The target is 3-oxoacyl-ACP synthase from Flavobacteriales.

Target sequence: MKNLKDLLFDHCENNINSKLKNYLKIDQELFKSLNEETKSSAGDKHETTRAMIQIEREKNSNRIKEIERLKKNLVLVKSVKPNNLDVKIGSIIFTTTKNYFISISSEIYKSNTNKIYCISPNSPIAKEYLGKKNGDIITFNKVKSRIEKII

Starting nanobody, numbered sequentially along the chain: QVQLQESGGGLVQPGGSLRLSCAASGDISSFNNVGWYRQAPGHQRELVAVKTKDGITYYTESVKGRFTISRDNARKMVYLQMNSLKPEDTAVYYCNADNFNPSYYLDRVDDYWGQGTQVTVSS

Folding the sequences together gives this model.
């Protein structure tokens, strides 16, 4: 039986893999579009179109590189021993308002018993929580939250 | 600011061994993670191995028991010992380093990449 942290890691991995699949599909479509423009006779409009496709391919390539980095980071976060003393990367934080998992930005995790926001350590909300302890009060966007449990 | 340069690639028969080296132009002792990725033609680049300062290692399943990552901070070197090589290991291998640390918050995480070295396993 998987514990909550394992379920959250699986959730994040599935989100990452879905995004990667989408970005790889987009690159394939852009490559096909580039080949179609190359087969056409050259002209000012066609040169501008090829340049724009190459720009979009570069942007998409940077997104794929970010996914590569996130996959590695998630692997490393999984290797960290549980810590209930203070909020770190890999912590599950239960508060009086919202619950968070700090690892990578992903879709909200929902189960019958849990609703947990998956957030990046670089997000403004995560920066407020990192280093905090059980019982600490965090104010974010004028909302006060008290940390009730850290896993 | 930091440059990584791979070496040690080449052509080898199946079952053979190669040792990849990665020389850093700066102090790699400050990087939490060093690692190797590979990319075969027509495939996405995949993580092969990572080693942290604390000695935590990760290997992708297809190379477990055959590949060993090591780091020598004094010599500013990262290594990948590759044994029992298979044709499926044919790829360009890239050295990587970064400061990501799951135990500590950092405002900024930089990563650094080498230019790659070709490994070809062919009978």
């Amino acid at each position: 039986m998987k514990n909550l942290k394992d379920l959250l890691f699986d959730h994040c991995e599935n989100n990452i893999n879905s995004k990667l699949k989408n970005y790889l599909k987009i690159d394939q479509e852009l490559f096909k579009s580039l080949n179609e423009e190359t087969k056409s006779s050259a002209g000012d409009k066609h040169e501008t179109t090829r340049a724009m496709i190459q720009i979009e391919r570069e942007k998409n390539s940077n997104r794929i590189k970010e996914i590569e980095r996130l996959k590695k980071n998630l692997v490393l976060v999984k290797s960290v021993k549980p810590n209930n003393l203070d909020v770190k990367i890999g912590s599950i934080i239960f508060t009086t308002t919202k619950n968070y998992f700090i690892s990578i930005s992903s879709e909200i995790y929902k189960s019958n018993t849990n609703k947990i926001y998956c957030i990046s350590p670089n997000s403004p909300i995560a920066k407020e929580y990192l280093g905090k302890k059980n019982g600490d009060i965090i104010t974010f966007n004028k909302v006060k939250s008290r940390i009730e449990k850290i896993i | 600011q930091v440059q990584l340069q791979e070496s040690g690639g080449g052509l080898v028969q199946p079952g053979g061994s190669l040792r990849l080296s990665c020389a850093a132009s700066g102090d790699i002792s400050s990087f939490n993670n060093v690692g190797w990725y590979r990319q075969a033609p027509g495939h996405q680049r995949e993580l092969v191995a990572v080693k942290t300062k604390d000695g935590i290692t990760y290997y992708t399943e297809s190379v477990k028991g055959r590949f060993t990552i090591s780091r020598d901070n004094a010599r500013k070197m990262v290594y990948l010992q590759m044994n029992s090589l298979k044709p499926e290991d044919t790829a360009v291998y890239y050295c990587n380093a970064d400061n990501f640390n799951p135990s500590y918050y950092l405002d900024r995480v930089d990563d650094y990449w080498g230019q790659g070295t070709q490994v070809t396993v062919s009978s």

Nothing here is measured: every structure and outcome is a model's prediction.

## Round 1: Methionine at 58

The p.Tyr58Met variant's predicted affinity sinks far below that of the starting design, our first baseline. Tyr58, in the binder's CDR2, rests against target Val75, and with methionine there the model finds no reliable binding pose. A broad, rigid ring may cover this spot better than a flexible chain. Tyrosine stays.

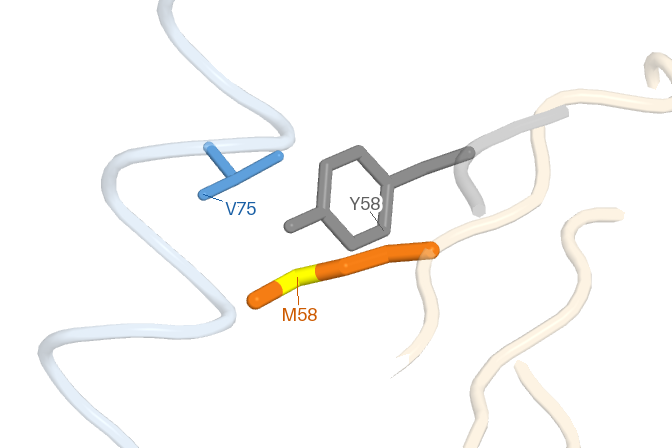
Binder change p.Tyr58Met beside target Val75, with the old side chain gray, the new one orange and the target blue. Each close-up shows one of several predicted models, with close polar atoms joined by dashes; some don't hold up in repeat predictions, and the text doesn't count them.

## Round 2: Positions 104 and 106

The model suggests that p.Tyr104Thr + p.Leu106Tyr leaves affinity higher than before. In CDR3, position 104 only grazes target Ile89 either way, while 106 loses its faint contact with target Asn122. Between them, binder Tyr105 leaves target Lys127, hydrogen bonds to target Asp86 and settles against target Gly131. The benefit may come from repositioning this neighbor, though neither change can be credited alone. Both join the baseline.

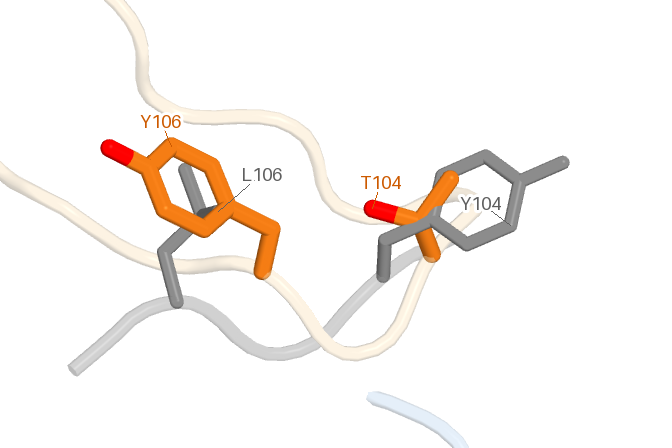
Binder changes p.Tyr104Thr + p.Leu106Tyr, with no target residue near enough to draw.

## Round 3: Two phenylalanines

Here's my read on p.Ser103Phe + p.Tyr105Phe: a large loss in predicted affinity. Binder Phe103 presses on target Val80, which serine only brushed. Binder Phe105, lacking a hydroxyl, loses the hydrogen bond to target Asp86 and trades target Lys88 for Leu130. Binder Phe100 also loses target Ile89. The added bulk, the missing hydroxyl or both could be responsible, and the pair is dropped.

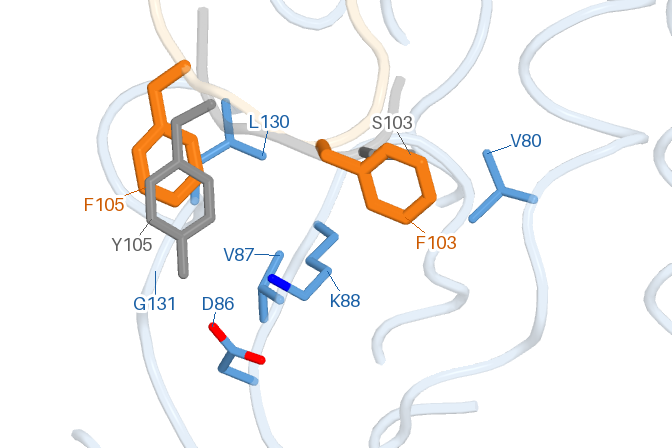
Binder changes p.Ser103Phe + p.Tyr105Phe with target Val80, Asp86, Lys88, Leu130 and Gly131.

## Round 4: Two CDR3 aspartates

With p.Asp98Gly + p.Asp107Leu in place, the binder is predicted to underperform the baseline badly. Binder Asp98 had formed a salt bridge with target Lys72, while binder Asp107 lightly touched target Pro121 and Asn122. Now no convincing pose emerges. Losing the charge pair is a plausible cause, but this round cannot separate the changes. Both aspartates remain.

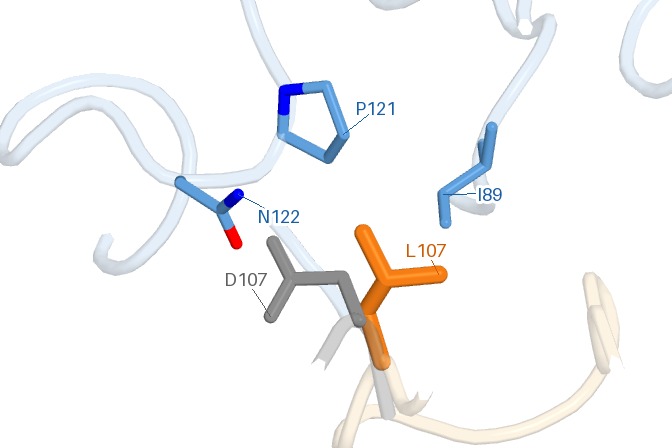
Binder change p.Asp107Leu with target Ile89, Pro121 and Asn122.

## Round 5: Lysine at 100

Predicted affinity after p.Phe100Lys: sharply reduced. The CDR3 ring of Phe100 sits against target Asn73, Leu76, Val77 and Ile89, and the lysine variant cannot be placed with confidence. This mostly hydrophobic patch probably favors a broad nonpolar face over a thin chain with a charged tip. The change is discarded.

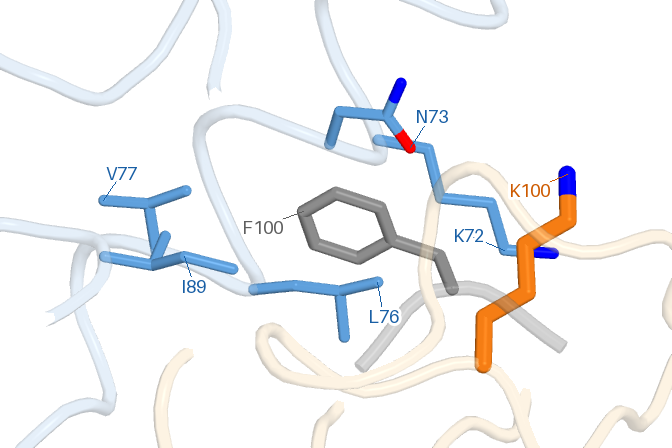
Binder change p.Phe100Lys among target Lys72, Asn73, Leu76, Val77 and Ile89.

## Round 6: Threonine at 100

When p.Phe100Thr is applied, modelled binding weakens greatly. Threonine is uncharged, yet it too leaves the binder without a dependable pose, so charge alone cannot explain the losses at this position. It is probably too short and polar to span the patch from target Asn73 to Ile89. The baseline keeps Phe100.

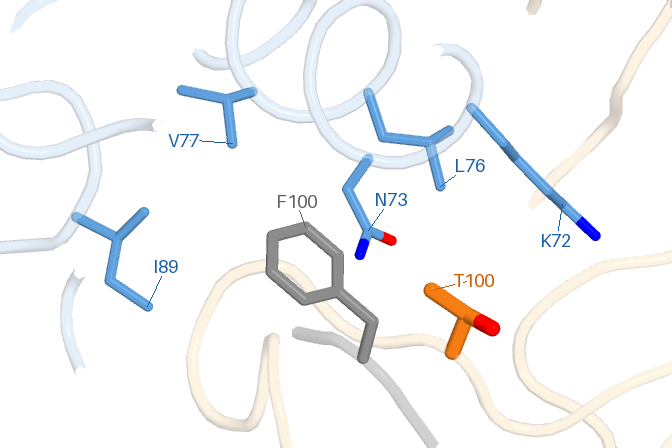
Binder change p.Phe100Thr facing target Lys72, Asn73, Leu76, Val77 and Ile89.

## Round 7: Isoleucine at 109

The p.Val109Ile variant's computed affinity stays about level with the baseline. In CDR3, Val109 leans on target Arg69, whereas isoleucine only skims target Arg69 and Asn122. An extra carbon seems to offer little among these polar neighbors, and valine is retained.

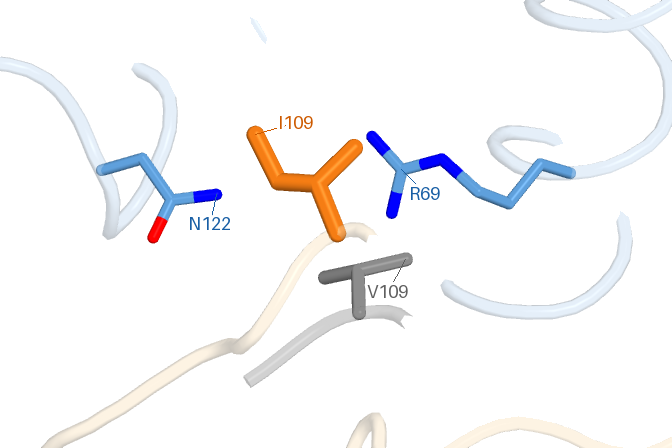
Binder change p.Val109Ile near target Arg69 and Asn122.

## Round 8: Glycine at 103

The model suggests that p.Ser103Gly raises affinity. Serine made glancing contact with target Val80 and Lys88, while glycine forms a backbone-to-backbone hydrogen bond with target Ile89. Binder Thr104 gains the same kind of bond, binder Tyr105 packs against target Asp86, and binder Asp107 meets target Pro121. Removing the side chain probably lets CDR3 bend closer and pair its main chain with the target's loop. Gly103 enters the baseline.

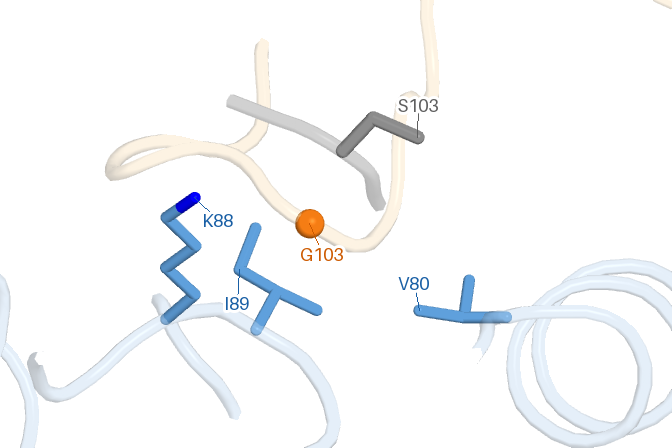
Binder change p.Ser103Gly with target Val80, Lys88 and Ile89.

## Round 9: Alanine at 100

My read on p.Phe100Ala: a steep fall in expected affinity. A methyl group replaces the ring that covered target Asn73, Leu76, Val77 and Ile89, and the model settles on no pose. Charged, polar and small nonpolar replacements all fare poorly, suggesting that this site needs a large hydrophobic surface. Binder Phe100 stays.

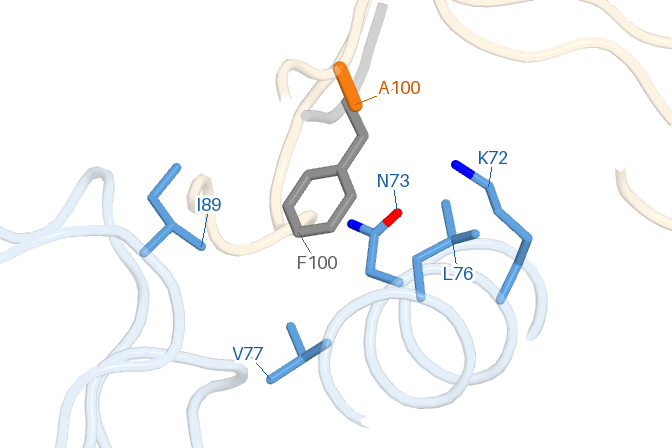
The p.Phe100Ala variant laid onto the earlier design's pose, with target Lys72, Asn73, Leu76, Val77 and Ile89.

## Round 10: Positions 101 and 102

With p.Asn101Met + p.Pro102Leu in place, predicted binding falls far short of the baseline. Binder position 101 loses its slight touch on target Ile89. At 102, leucine keeps proline's contacts with target Leu76 and Val77 but misses Val80.

The pose shifts, and binder Asn96 gains a hydrogen bond to target Lys72. However, binder Phe100 leaves target Val77 and Ile89, and binder Arg45 stops packing against target Glu68. Proline's rigidity may have held the loop in position, though either change could contribute. Neither is kept.

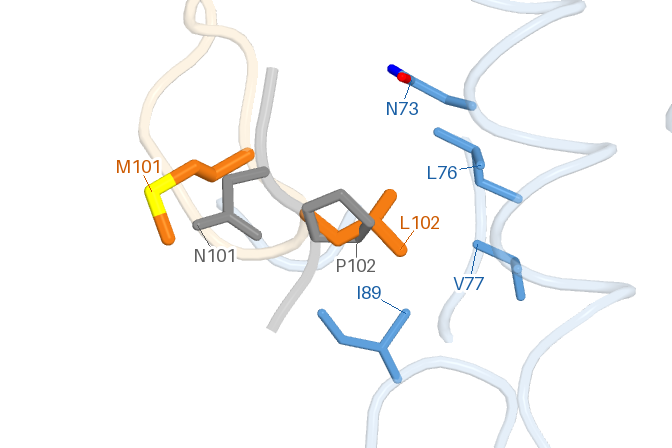
Binder changes p.Asn101Met + p.Pro102Leu with target Asn73, Leu76, Val77 and Ile89, the old binder laid onto the new pose.

## Round 11: Glycine at 102

Computed affinity after p.Pro102Gly: greatly reduced. Binder Pro102 nestles against target Leu76, Val77 and Val80, and the glycine variant has no trustworthy pose. Proline supplies both a compact nonpolar surface and a constrained backbone. Glycine removes both, which probably explains the loss, and the baseline is unchanged.

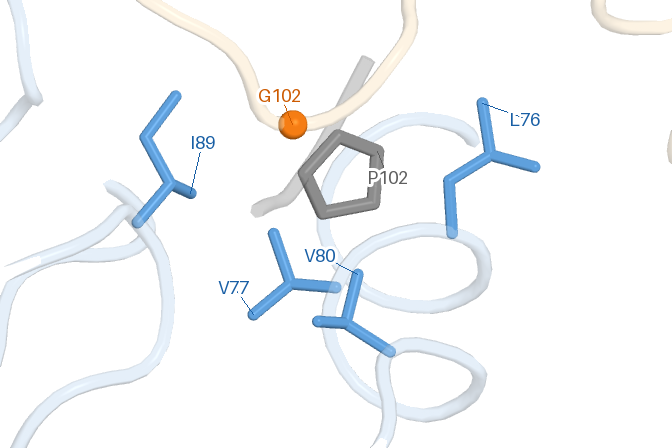
Binder change p.Pro102Gly with target Leu76, Val77, Val80 and Ile89.

## Round 12: Tryptophan at 58

When p.Tyr58Trp is applied, binding is expected to remain about the same. Tryptophan lies against target Val75 just as tyrosine does. Set beside the methionine result, this suggests that an aromatic face matters here and that a larger one adds little. Binder Tyr58 remains.

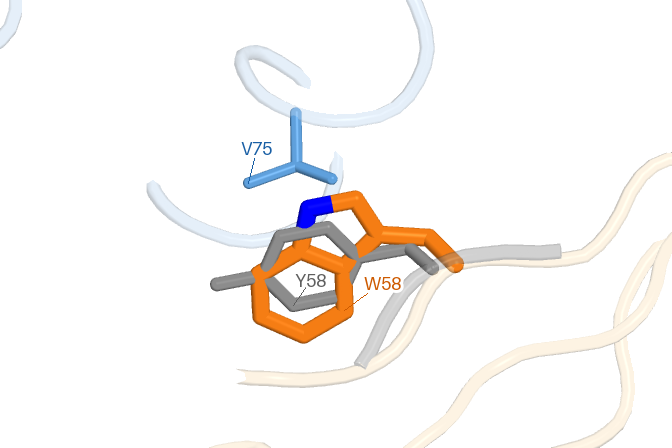
Binder change p.Tyr58Trp beside target Val75.

## Round 13: Alanine at 50

The p.Val50Ala variant's predicted affinity drops far below the baseline. Val50 in CDR2 packs against target Leu76, which alanine scarcely reaches. The binder shifts: its Asn96 gains a hydrogen bond to target Lys72, but its Arg45 loses packing with target Glu68, and its Gly103 and Thr104 lose their backbone bonds to target Ile89. Valine may act as a hydrophobic spacer that seats the whole binder, and it stays.

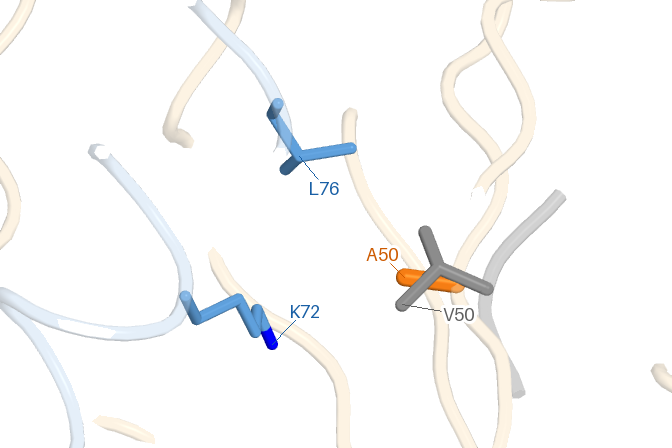
Binder change p.Val50Ala with target Lys72 and Leu76.

## Round 14: Glycine at 104

The model suggests that p.Thr104Gly leaves affinity higher than before. The backbone hydrogen bond to target Ile89 persists, while binder Pro102 loses its packing with target Val80. These contacts do not explain the gain, although glycine may let the loop hold its shape with less strain. The change is carried forward.

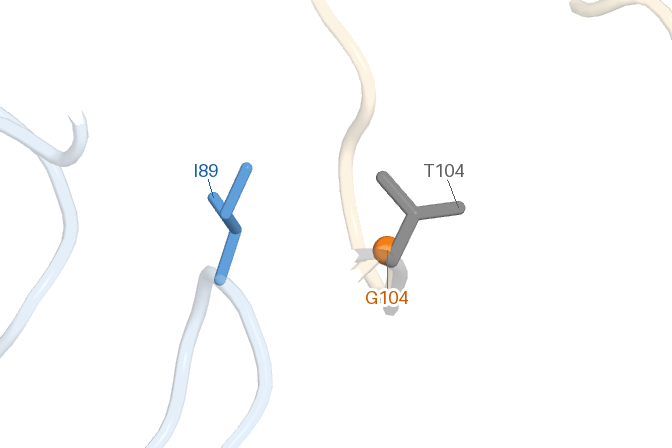
Binder change p.Thr104Gly beside target Ile89.

## Round 15: Positions 101 and 105

Here's my read on p.Asn101Trp + p.Tyr105Met: a large loss in modelled affinity. Binder position 101 only brushes target Ile89 with either side chain. Binder Tyr105 had hydrogen bonded to target Asp86 and rested on target Asp86, Lys88 and Gly131, whereas methionine merely grazes target Asn122. Binder Asp107 also loses its packing on target Pro121. The missing tyrosine is the likelier cause, but it is not tested alone. Both changes are dropped.

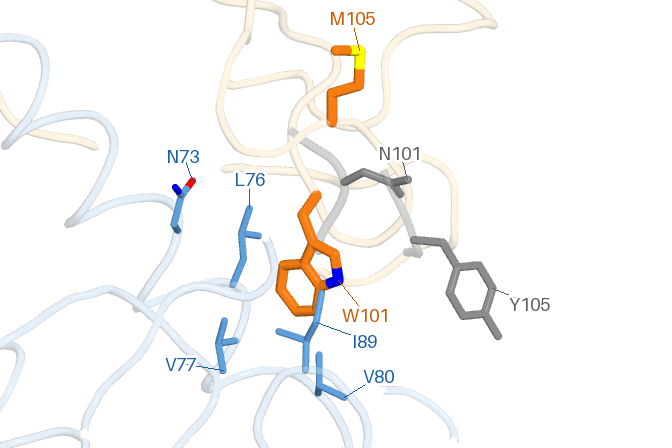
Binder changes p.Asn101Trp + p.Tyr105Met with target Asn73, Leu76, Val77, Val80 and Ile89, the old binder laid onto the new pose.

## Round 16: Aspartate at 32

With p.Asn32Asp in place, the binder is predicted to outbind the baseline. This CDR1 position makes no consistent target contact before or after, so the effect is presumably indirect. Binder Asp107 trades packing on target Pro121 for a salt bridge with target Arg69. In the binder's framework, Tyr37 and Trp113 take over from Arg45 in packing against target Glu68. How the new charge brings this about is unclear. The change is kept.

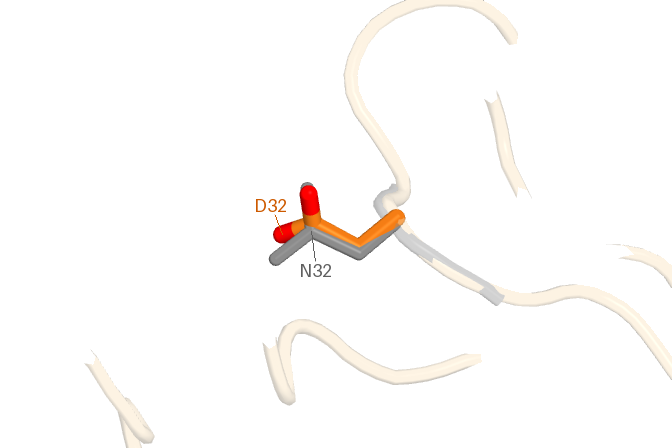
Binder change p.Asn32Asp, with no target residue close enough to show.

## What this target wants

The best design carries p.Asn32Asp + p.Ser103Gly + p.Tyr104Gly + p.Leu106Tyr. It has a confidently modelled interface and is predicted to bind far better than the start.

Final sequence: QVQLQESGGGLVQPGGSLRLSCAASGDISSFDNVGWYRQAPGHQRELVAVKTKDGITYYTESVKGRFTISRDNARKMVYLQMNSLKPEDTAVYYCNADNFNPGGYYDRVDDYWGQGTQVTVSS

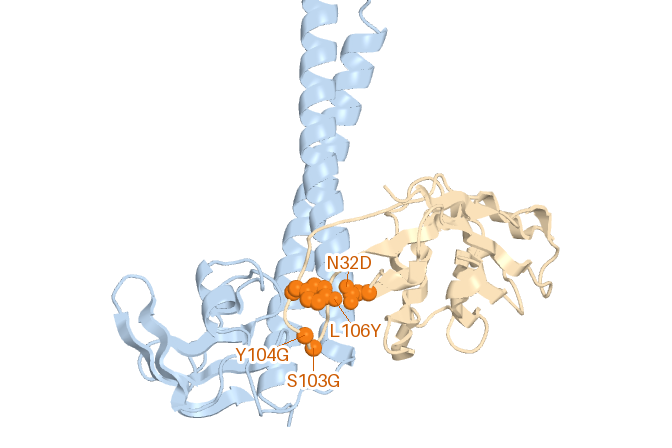
The final complex, with the target pale blue, the binder pale orange and side chains that differ from the start as orange spheres.

The predictions favor a binder that covers the hydrophobic helix surface around target Val75, Leu76 and Val77. On the binder, that means a large nonpolar ring at 100, proline at 102, valine's bulk at 50 and an aromatic residue at 58.

Beside the target loop holding Ile89, they favor glycines at binder positions 103 and 104, where the backbone does the hydrogen bonding. Binder Tyr105 then offers a ring to target Lys88 and Gly131 and a hydrogen bond to target Asp86.

The favored design also matches charges: binder Asp98 with target Lys72, binder Asp107 with target Arg69, and binder Arg45 with target Glu68. None of these pairs is tested in isolation. Binder Asp32 appears to help without touching the target.

The changes to avoid, by these predictions, are shrinking binder Val50, making position 100 small or charged, putting glycine at 102 and giving up the ring at 58. Paired changes also argue, less directly, against adding bulk at 103 or replacing binder Tyr105 or Asp98.